Questions on a minibinder for a DUF305 domain-containing protein

The target is a DUF305 domain-containing protein from Halomonas.

Target sequence: MHRHGDQPESEASGHMHDASQHHADIDHDDADHGHDHGESVEDEHADDPAVQAYLEANERMHAGMTQGFTGNPDVDFARGMIPHHRGAIDMAEVLLEHGEDEELKALAREIIDAQEEEIAFLKQWLERHGH

Starting binder, the first parent sequence: GFARRLREYLRAINRGLGTDAVKRVIEAAIREAPPELQRRGEREWRAFRESGEAENPFALAYFGLKFFMLLLLDIILRKRAAS

Predicted structure:
Amino acid sequence: MHRHGDQPESEASGHMHDASQHHADIDHDDADHGHDHGESVEDEHADDPAVQAYLEANERMHAGMTQGFTGNPDVDFARGMIPHHRGAIDMAEVLLEHGEDEELKALAREIIDAQEEEIAFLKQWLERHGH
Amino acid sequence: GFARRLREYLRAINRGLGTDAVKRVIEAAIREAPPELQRRGEREWRAFRESGEAENPFALAYFGLKFFMLLLLDIILRKRAAS
């Protein structure tokens, strides 16, 4: 029971943030409930190049994952997973460019190689199936 | 830590180990996150599961990768603040 602005109602409406349409009304913003949202790491460090790279990678991945679906679940999965795997490569590139830890950089190189192979497989699979 | 969980996540996705395997890795990553990210991850994960979207392997993969990207960003920013 949490009627002090925490609760159940938030789960459906979300706060999404972008738009959604008909209820973008959120507003409610919950001015008093914004205590956590106004302090996100993305907002606090918005000018940092690593944050910018992270936000751009996330946007590219999201856009790729929301582009149209064919209705065939295998095709839609393969088409959706290519941008997912590209996002993993983008993350690895942020590590290589902005990170300082050598173990994480080695992981980044592993990720790039493995995900490029997976993307190539998915693209070939799609081509063989007429997409 | 982060490296091990990220490897487990990507292996589960790439090897098609099923949504239960992916969920377990995501939950472990959230549990091990720094406090502020743990609270954020727990809130977002709970809503995601309750909506039923966690049963969609595509949506689940997106959720997981986004959270790992957030963890990575936190690691980079904390190291810069410490230097």

The structures described here, and every gain, loss or lack of change in binding, are computational estimates, not measurements.

I wonder if you could help me understand the effect of p.Leu6Arg/p.Leu65Phe on how well the binder recognises the target. Recognition is predicted to suffer badly, so the parent sequence stays as it is. Leu6, on the binder's first helix, packs against the target's Met91 and Ile111; Arg6 keeps only Met91. Leu65, on the binder's fourth helix, sits among the target's Met61, His84, Gly87, Ala88 and Met91. Phe65 loses His84 and Ala88, reaches Ala57 and Asn58 instead, and the whole predicted complex shifts. A charged side chain probably suits the greasy spot at position 6 poorly, but the trial does not separate the two changes.

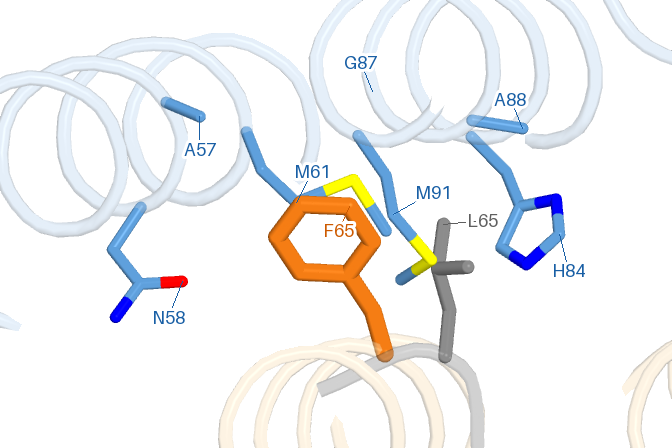
Close-up of p.Leu65Phe, with the old side chain in gray, the new one in orange and the target's Ala57, Asn58, Met61, His84, Gly87, Ala88 and Met91 in blue. Throughout, dashed lines are the polar contacts of just the one model drawn; only those that persist from model to model count as bonds in the text.

Could p.Arg40Ile/p.Leu77His weaken the interaction with the target? Yes, it is expected to weaken it, and neither substitution is kept. Arg40, on the binder's third helix, forms a salt bridge with the target's Glu42, and Ile40 finds no lasting partner. Leu77, near the end of the fourth helix, packs on the target's His45, Asp48 and Val51, whereas His77 makes only a marginal contact with Glu44. The likely reason is the loss of a charge pair at one position and of nonpolar packing at the other, in unknown proportion.

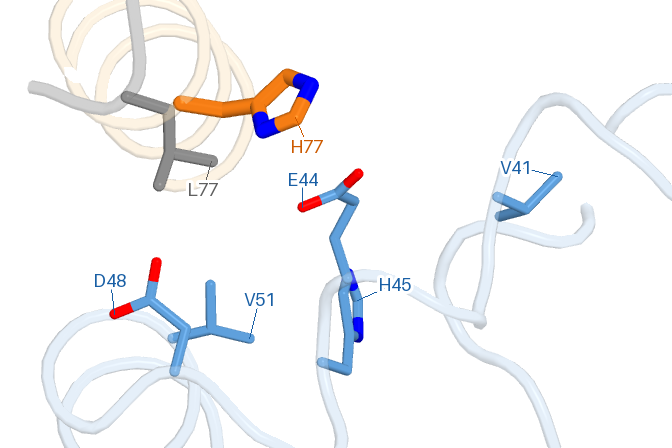
Close-up of p.Leu77His beside the target's Val41, Glu44, His45, Asp48 and Val51.

True or false: p.Tyr9Trp/p.Phe58Leu would cost the binder some of its binding to the target. False; the model predicts a gain, and both substitutions pass into the new parent sequence. Tyr9, on the first helix, hydrogen-bonds to the target's His84 and packs on it; Trp9 keeps only the packing. Leu58, at the start of the fourth helix, holds the same three target residues as Phe58 did: Phe69, Gly80 and Met81. Nearby, the binder's Tyr62 gains hydrogen bonds to the backbone of the target's Gly80 and His84. Leu58 may simply do the same nonpolar job with less bulk, but the contacts do not show which substitution helps.

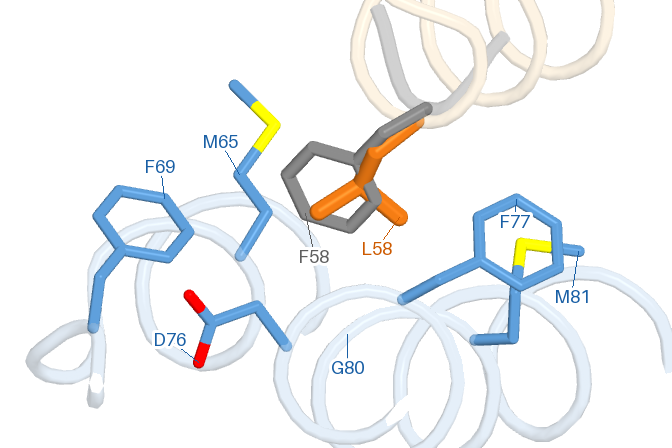
Close-up of p.Phe58Leu beside the target's Met65, Phe69, Asp76, Phe77, Gly80 and Met81.

Statement: p.Leu58His/p.Tyr62Val would impair recognition of the target. True? True, recognition is predicted to be heavily impaired, and the parent sequence keeps Leu58 and Tyr62. His58 still touches the target's Gly80 and Met81, but trades Phe69 for Phe77. Val62 holds on to Met61 and Met65, yet loses Gly80, His84 and both hydrogen bonds to their backbones. Ala61, between them, also loses its packing on Met81 and its own backbone hydrogen bond to His84. Val62 has no polar group to replace what Tyr62 offers, which plausibly accounts for part of the loss.

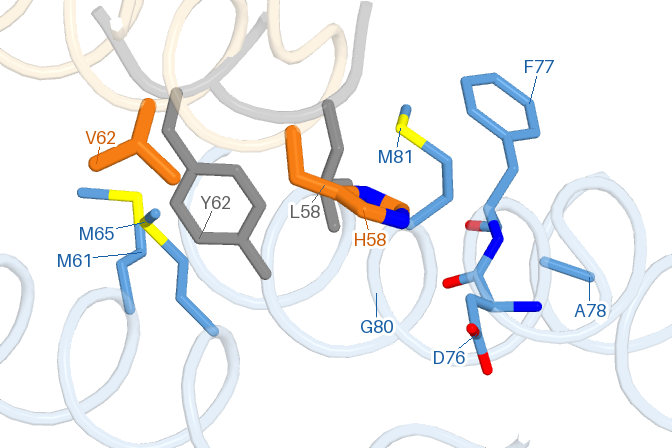
Close-up of p.Leu58His and p.Tyr62Val beside the target's Met61, Met65, Asp76, Phe77, Ala78, Gly80 and Met81.

I would appreciate it if you could let me know whether the p.Leu10Tyr/p.Leu65Arg/p.Leu70Phe/p.Arg80Met substitution tends to improve or spoil binding to the target. It is predicted to spoil it severely, and none of the four is carried forward. In the parent sequence, Leu10 packs on the target's Ile111, Leu65 fills the patch around Met61 and Met91, Leu70 lies at the edge of Val41, Glu42 and Tyr54, and Arg80 pairs with Asp48 and hydrogen-bonds to His98. For the variant, the model cannot settle on a reliable arrangement, so its new contacts cannot be read. Placing a charge at the nonpolar position 65 is a plausible culprit, but four changes arrive together.

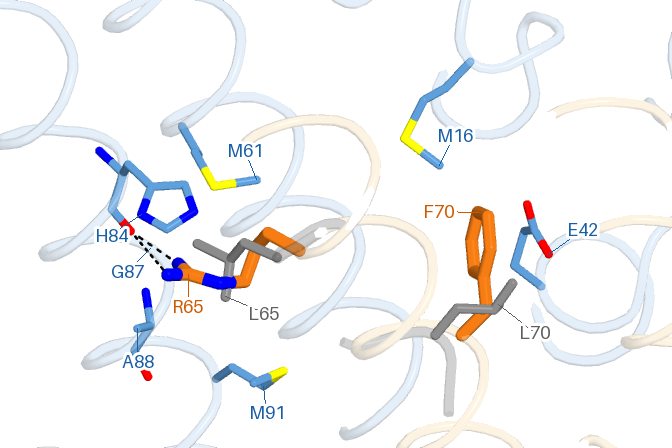
Close-up of p.Leu65Arg and p.Leu70Phe beside the target's Met16, Glu42, Met61, His84, Gly87, Ala88 and Met91.

I wonder if you could help me understand the effect of p.Pro57Tyr/p.Ala61Thr/p.Lys79Ser on how well the binder recognises the target. Recognition is predicted to stay essentially the same, and the parent sequence is left unchanged. All three sit on the fourth helix. Tyr57 packs on the target's Phe77, as Pro57 does. Thr61 only grazes Met81 and His84, without Ala61's backbone hydrogen bond to His84. Ser79 gives up Lys79's salt bridge with the target's Asp101 for a faint contact with Glu100. These losses may be offset by new packing elsewhere, of the binder's Ile13 on His84 and Leu58 on Phe77.

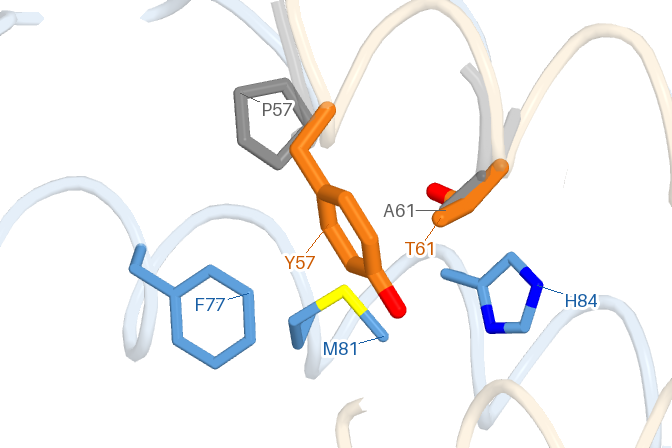
Close-up of p.Pro57Tyr and p.Ala61Thr beside the target's Phe77, Met81 and His84.

Could p.Arg40Ser/p.Phe68Met weaken the interaction with the target? Yes, it is predicted to weaken it, so Arg40 and Phe68 remain. Ser40 is uncharged and short, and the salt bridge with the target's Glu42 disappears. Position 68, on the fourth helix, has only a slight contact with Met91 whether it carries Phe or Met. The complex also shifts, and the binder's Tyr62 loses both backbone hydrogen bonds and its packing on His84. The missing charge pair is the simplest explanation, though the trial does not isolate it.

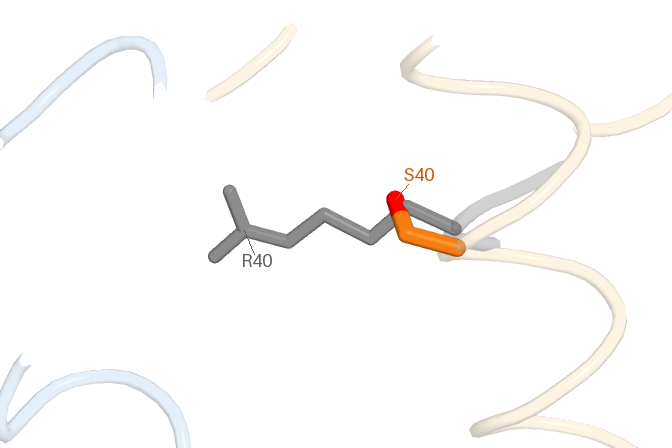
Close-up of p.Arg40Ser, with the old binder laid onto the new pose and no target residue close enough to be drawn.

True or false: p.Leu6Trp/p.Arg80Asn would cost the binder some of its binding to the target. True, binding is predicted to be lost, and the parent sequence stands. Trp6 still packs on the target's Ile111 but no longer on Met91. Asn80, near the end of the fourth helix, merely skims His98 and Glu100, where Arg80 has a salt bridge with Asp48 and hydrogen bonds to His98. The complex shifts, and the binder's Leu65 also loses Met91. Asn carries no charge to pair with Asp48, which may explain some of the loss; the bulk of Trp6 may add to it.

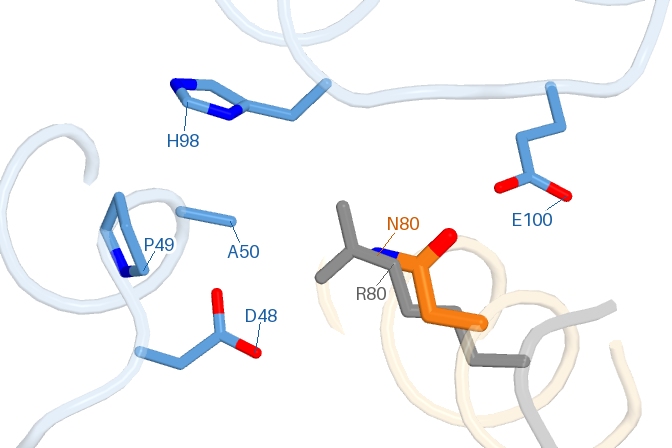
Close-up of p.Arg80Asn beside the target's Asp48, Pro49, Ala50, His98 and Glu100.

Statement: p.Ile13Glu/p.Ala61Gln would impair recognition of the target. True? True, the model expects impaired recognition, and neither substitution is adopted. Yet the contacts at position 13, on the first helix, look richer: Ile13 lies only lightly against the target's Met81, His84 and His85, while Glu13 packs on all three and hydrogen-bonds to both histidines. Gln61 keeps the packing on Met81 and His84 but loses the backbone hydrogen bond to His84. A charge beside nonpolar Met81 may be costly, but the contacts alone do not explain the result.

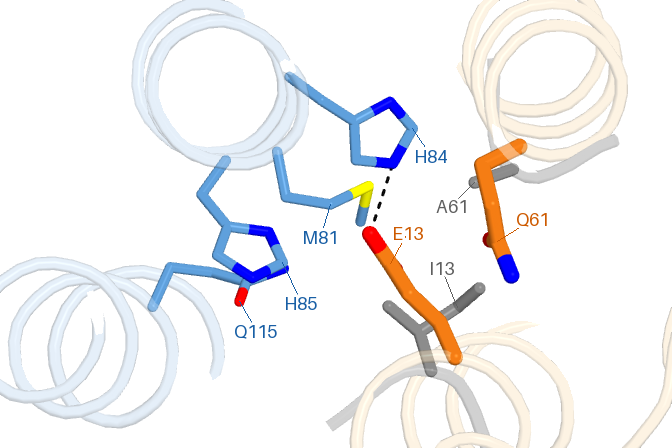
Close-up of p.Ile13Glu and p.Ala61Gln beside the target's Met81, His84, His85 and Gln115.

I would appreciate it if you could let me know whether the p.Asn14Asp/p.Gly16Pro/p.Glu36Pro substitution tends to improve or spoil binding to the target. It is predicted to spoil it, and the parent sequence keeps all three original residues. Asn14, late in the first helix, hydrogen-bonds to the target's Gln115 and packs on Glu118. Asp14 loses that bond and places a negative charge near Glu118, which is also negative. Position 16, in the loop that follows, and position 36, on the third helix, have no lasting target contact before or after. Repulsion between like charges is a possible cause, but the two prolines could matter in ways the contacts do not show.

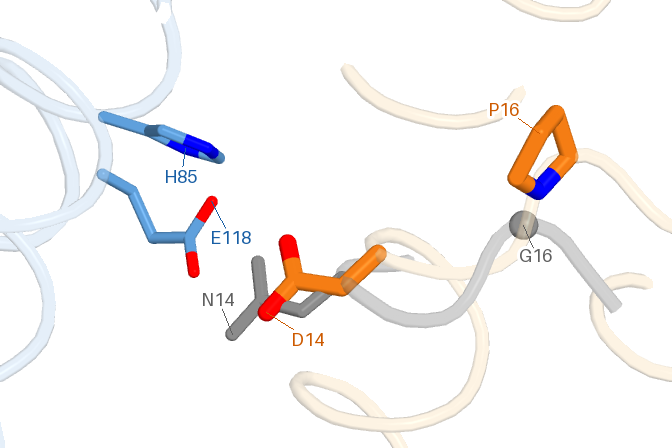
Close-up of p.Asn14Asp and p.Gly16Pro, with the old binder laid onto the new pose, beside the target's His85 and Glu118.

I wonder if you could help me understand the effect of p.Leu58Ile/p.Leu65Ile/p.Ile76Arg on how well the binder recognises the target. Recognition is predicted to suffer greatly, and none of the three is retained. Ile58 packs on the target's Phe77 and Gly80 but leaves Phe69 and Met81. Ile65 loses Gly87 and Met91. Arg76, on the fourth helix, actually gains a salt bridge with Asp48 and packing on Ala50 while keeping His98. That gain evidently does not rescue the design. Isoleucine is as nonpolar as leucine but differently shaped, so a poorer fit is a reasonable guess.

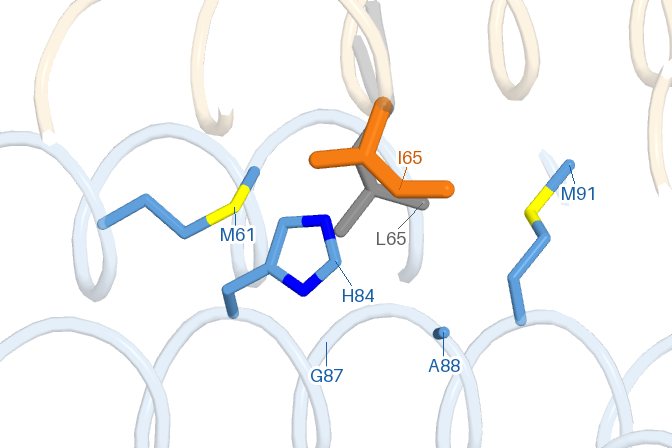
Close-up of p.Leu65Ile beside the target's Met61, His84, Gly87, Ala88 and Met91.

Could p.Leu58Met/p.Leu70Ile weaken the interaction with the target? Unlikely; it is predicted to stay similar, and the parent sequence is not replaced. Met58 keeps the target's Gly80 and Met81 and exchanges Phe69 for Met65 and Phe77. Ile70 remains on the fringe, near Glu42 and Tyr54. The binder's Tyr62 drops its hydrogen bonds to the backbone of Gly80 and His84 but makes a new one to Asn58, and Ala61 loses its backbone bond to His84. Met is nonpolar like Leu, which probably helps position 58 tolerate it.

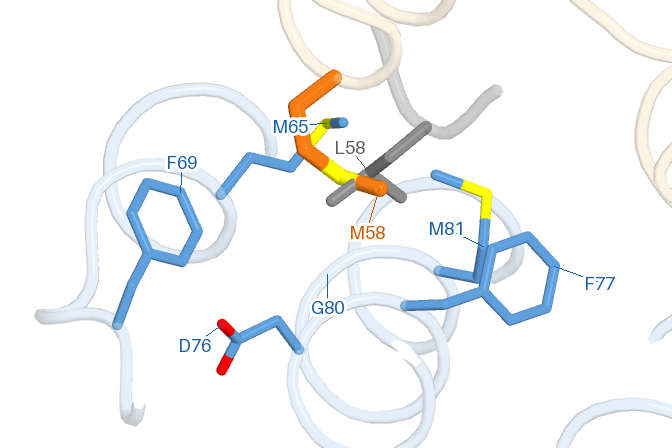
Close-up of p.Leu58Met beside the target's Met65, Phe69, Asp76, Phe77, Gly80 and Met81.

True or false: p.Asn14Val/p.Tyr62Asn/p.Lys66Trp/p.Arg80Leu would cost the binder some of its binding to the target. True, a large loss is predicted, and all four are dropped. The parent sequence has polar links at each position: Asn14 to the target's Gln115, Tyr62 to the backbone of Gly80 and His84, Lys66 to His62, and Arg80 to Asp48 and His98. With all four replaced, the model finds no dependable placement for the binder, so no new contacts can be described. Losing so many polar partners at once may be the reason, but no single change can be blamed.

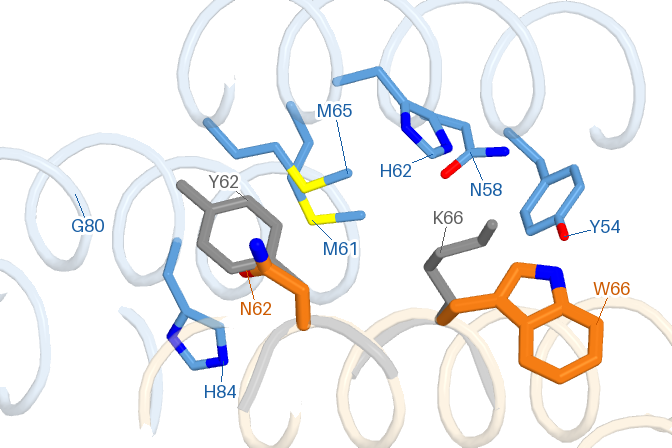
Close-up of p.Tyr62Asn and p.Lys66Trp, with the variant laid onto the earlier design's pose, beside the target's Tyr54, Asn58, Met61, His62, Met65, Gly80 and His84.

Statement: p.Ile13Asn/p.Tyr62Ser/p.Leu77Gln would impair recognition of the target. True? True, severe impairment is predicted, and the parent sequence continues unaltered. Asn13 has no lasting contact with the target. Ser62 packs only on Met65, losing Met61, Gly80, His84 and both hydrogen bonds. Gln77 stays on His45 but gives up Asp48 and Val51. Each substitution puts a polar side chain where a larger or greasier one packs, which probably leaves the contact surface thinner.

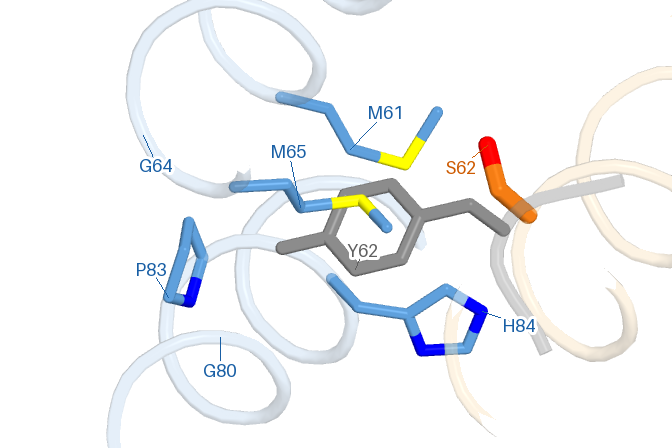
Close-up of p.Tyr62Ser beside the target's Met61, Gly64, Met65, Gly80, Pro83 and His84.

I would appreciate it if you could let me know whether the p.Tyr62Lys/p.Leu65Ile substitution tends to improve or spoil binding to the target. It is predicted to spoil it by a wide margin, so Tyr62 and Leu65 stay. Lys62 packs on the target's Met65 alone, without Met61, Gly80, His84 or the backbone hydrogen bonds. Ile65 keeps Met61, Ala88 and Met91 but loses His84 and Gly87. Lysine lacks the aromatic ring of Tyr62, a likely handicap here, although the share due to Ile65 is unknown.

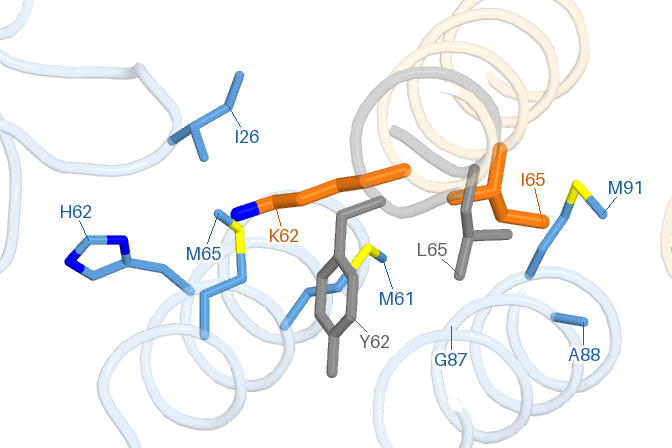
Close-up of p.Tyr62Lys and p.Leu65Ile beside the target's Ile26, Met61, His62, Met65, Gly87, Ala88 and Met91.

I wonder if you could help me understand the effect of p.Ile13Glu/p.Ala61Asn on how well the binder recognises the target. Recognition is predicted to suffer, and the parent sequence remains in place. Glu13 again packs on the target's Met81 and His84 and hydrogen-bonds to His84. Asn61 touches Phe77, Met81 and His84 only weakly and lacks Ala61's backbone hydrogen bond. Away from the substitutions, the binder's Lys79 loses its salt bridge with Asp101. As in the earlier trial with Glu13, a charge next to Met81 may outweigh the added bond, but position 61 changes too.

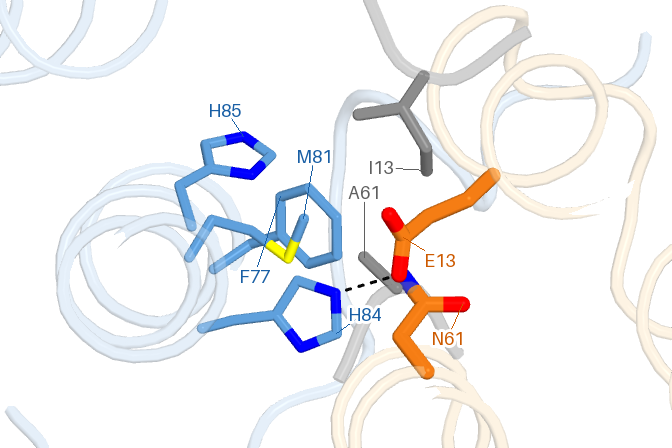
Close-up of p.Ile13Glu and p.Ala61Asn beside the target's Phe77, Met81, His84 and His85.

Could p.Arg7Gly/p.Ile75Phe/p.Arg80Tyr weaken the interaction with the target? Yes, it is predicted to weaken it greatly, and no substitution is carried over. Arg7, on the first helix, packs on the target's Leu107 and forms a salt bridge with Glu110; Gly7 hardly reaches Leu107. Phe75, on the fourth helix, gains packing on Leu104. Tyr80 packs on His98 and bonds to the backbone of His98 and Gly99, but has no salt bridge with Asp48. The binder shifts, Leu6 loses Met91 and Ile111, and Arg11 picks up a salt bridge with Glu110. Removing two positive charges that face acidic target residues is the likeliest reason.

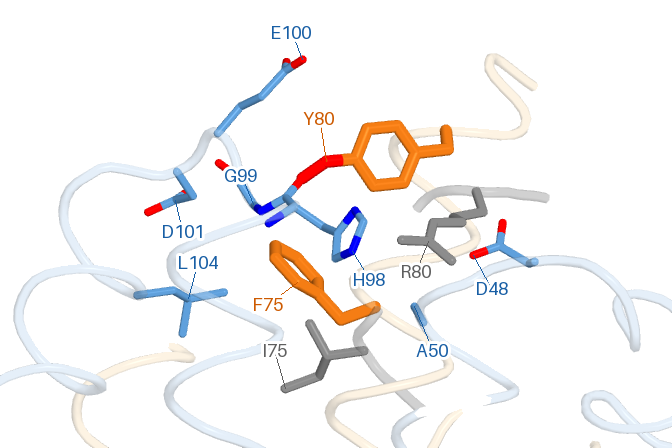
Close-up of p.Ile75Phe and p.Arg80Tyr beside the target's Asp48, Ala50, His98, Gly99, Glu100, Asp101 and Leu104.

True or false: p.Trp9Tyr/p.Ile13Val/p.Glu36Pro would cost the binder some of its binding to the target. False; it is predicted to gain binding, and all three substitutions enter the new parent sequence. Tyr9 packs on the target's His84, as Trp9 does, and regains the hydrogen bond to it. Val13 keeps the same light contact with Met81, His84 and His85. Pro36, like Glu36, has no lasting contact with the target. The recovered hydrogen bond is a plausible contributor, but any effect of Pro36 would have to be indirect and cannot be read from the contacts.

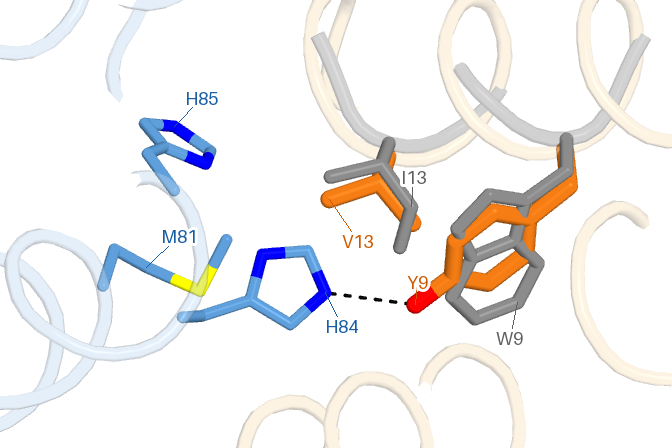
Close-up of p.Trp9Tyr and p.Ile13Val, with the old binder laid onto the new pose, beside the target's Met81, His84 and His85.

Statement: p.Asn14Asp/p.Gly16Pro/p.Phe48Ala/p.Ser83Gln would impair recognition of the target. True? Not true; recognition is predicted to improve, and all four substitutions are carried forward. Asp14 exchanges the hydrogen bond with the target's Gln115 for one with His85, and still packs on Glu118 despite the like charge. Pro16 now packs on Phe77. Position 48, on the third helix, has no lasting target contact with either residue, while Gln83, in the loop at the chain's end, gains a hydrogen bond to Glu100. The new contacts may together outweigh the charge clash. Asp14 and Pro16 also occur in an earlier losing trial, so their value seems to depend on the rest of the sequence.

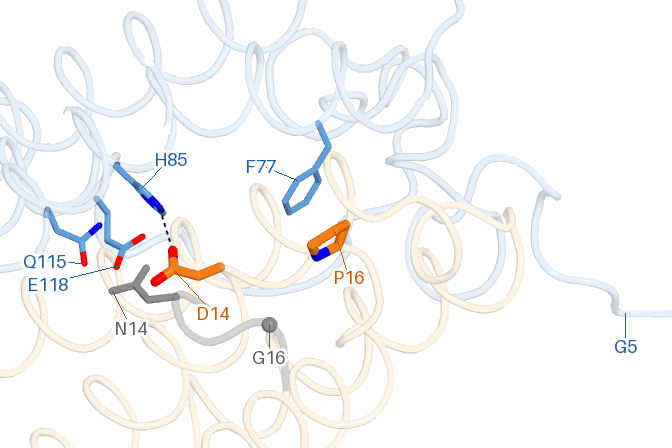
Close-up of p.Asn14Asp and p.Gly16Pro beside the target's Gly5, Phe77, His85, Gln115 and Glu118.

That last variant is the best design overall, predicted to be far better than the starting binder. It differs from the start by p.Ile13Val/p.Asn14Asp/p.Gly16Pro/p.Glu36Pro/p.Phe48Ala/p.Phe58Leu/p.Ser83Gln; position 9 is back to its original Tyr.

Final binder sequence: GFARRLREYLRAVDRPLGTDAVKRVIEAAIREAPPPLQRRGEREWRAARESGEAENPLALAYFGLKFFMLLLLDIILRKRAAQ

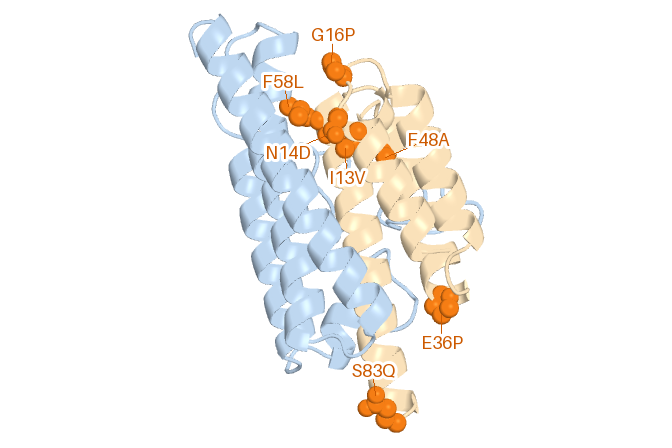
The whole final complex, with the target in pale blue, the binder in pale orange and the side chains that differ from the start as orange spheres.

So what does this target want from a binder? Every trial combines substitutions, so these lessons are what the predictions favor, not proven effects of single residues.

The centre of the interface is nonpolar. The predictions favor Leu at binder position 65, against the target's Met61, Gly87, Ala88 and Met91; Phe, Arg and Ile there all appear in heavily losing trials. Leu also looks best at positions 6 and 77. Position 58 accepts Leu or Met, while His and Ile accompany large losses. Position 62 favors Tyr, which combines packing on Met61 and Met65 with hydrogen bonding; Val, Asn, Ser and Lys all coincide with large losses.

Around that centre, positive charges meet acidic target residues: Arg40 faces Glu42, Arg80 faces Asp48 and Arg7 faces Glu110. Every trial that removes one of them loses predicted binding. Lys79, facing Asp101, seems less critical, since Ser79 appears in a neutral trial.

Near His84, an aromatic residue suits position 9, and Tyr can add a hydrogen bond. A small nonpolar residue such as Val suits position 13, while Glu and Asn there appear only in losing trials. Position 61 keeps its backbone bond most reliably as Ala, although Thr appears in a neutral trial.

What to avoid, then, is charge or strong polarity in the nonpolar centre, and the loss of the arginines around it. An extra contact is no guarantee either: Glu13 and Arg76 both gain bonds in designs predicted to be worse. Asp14, Pro16 and Pro36 each appear in both a losing and a winning trial, so they are best judged within the whole sequence.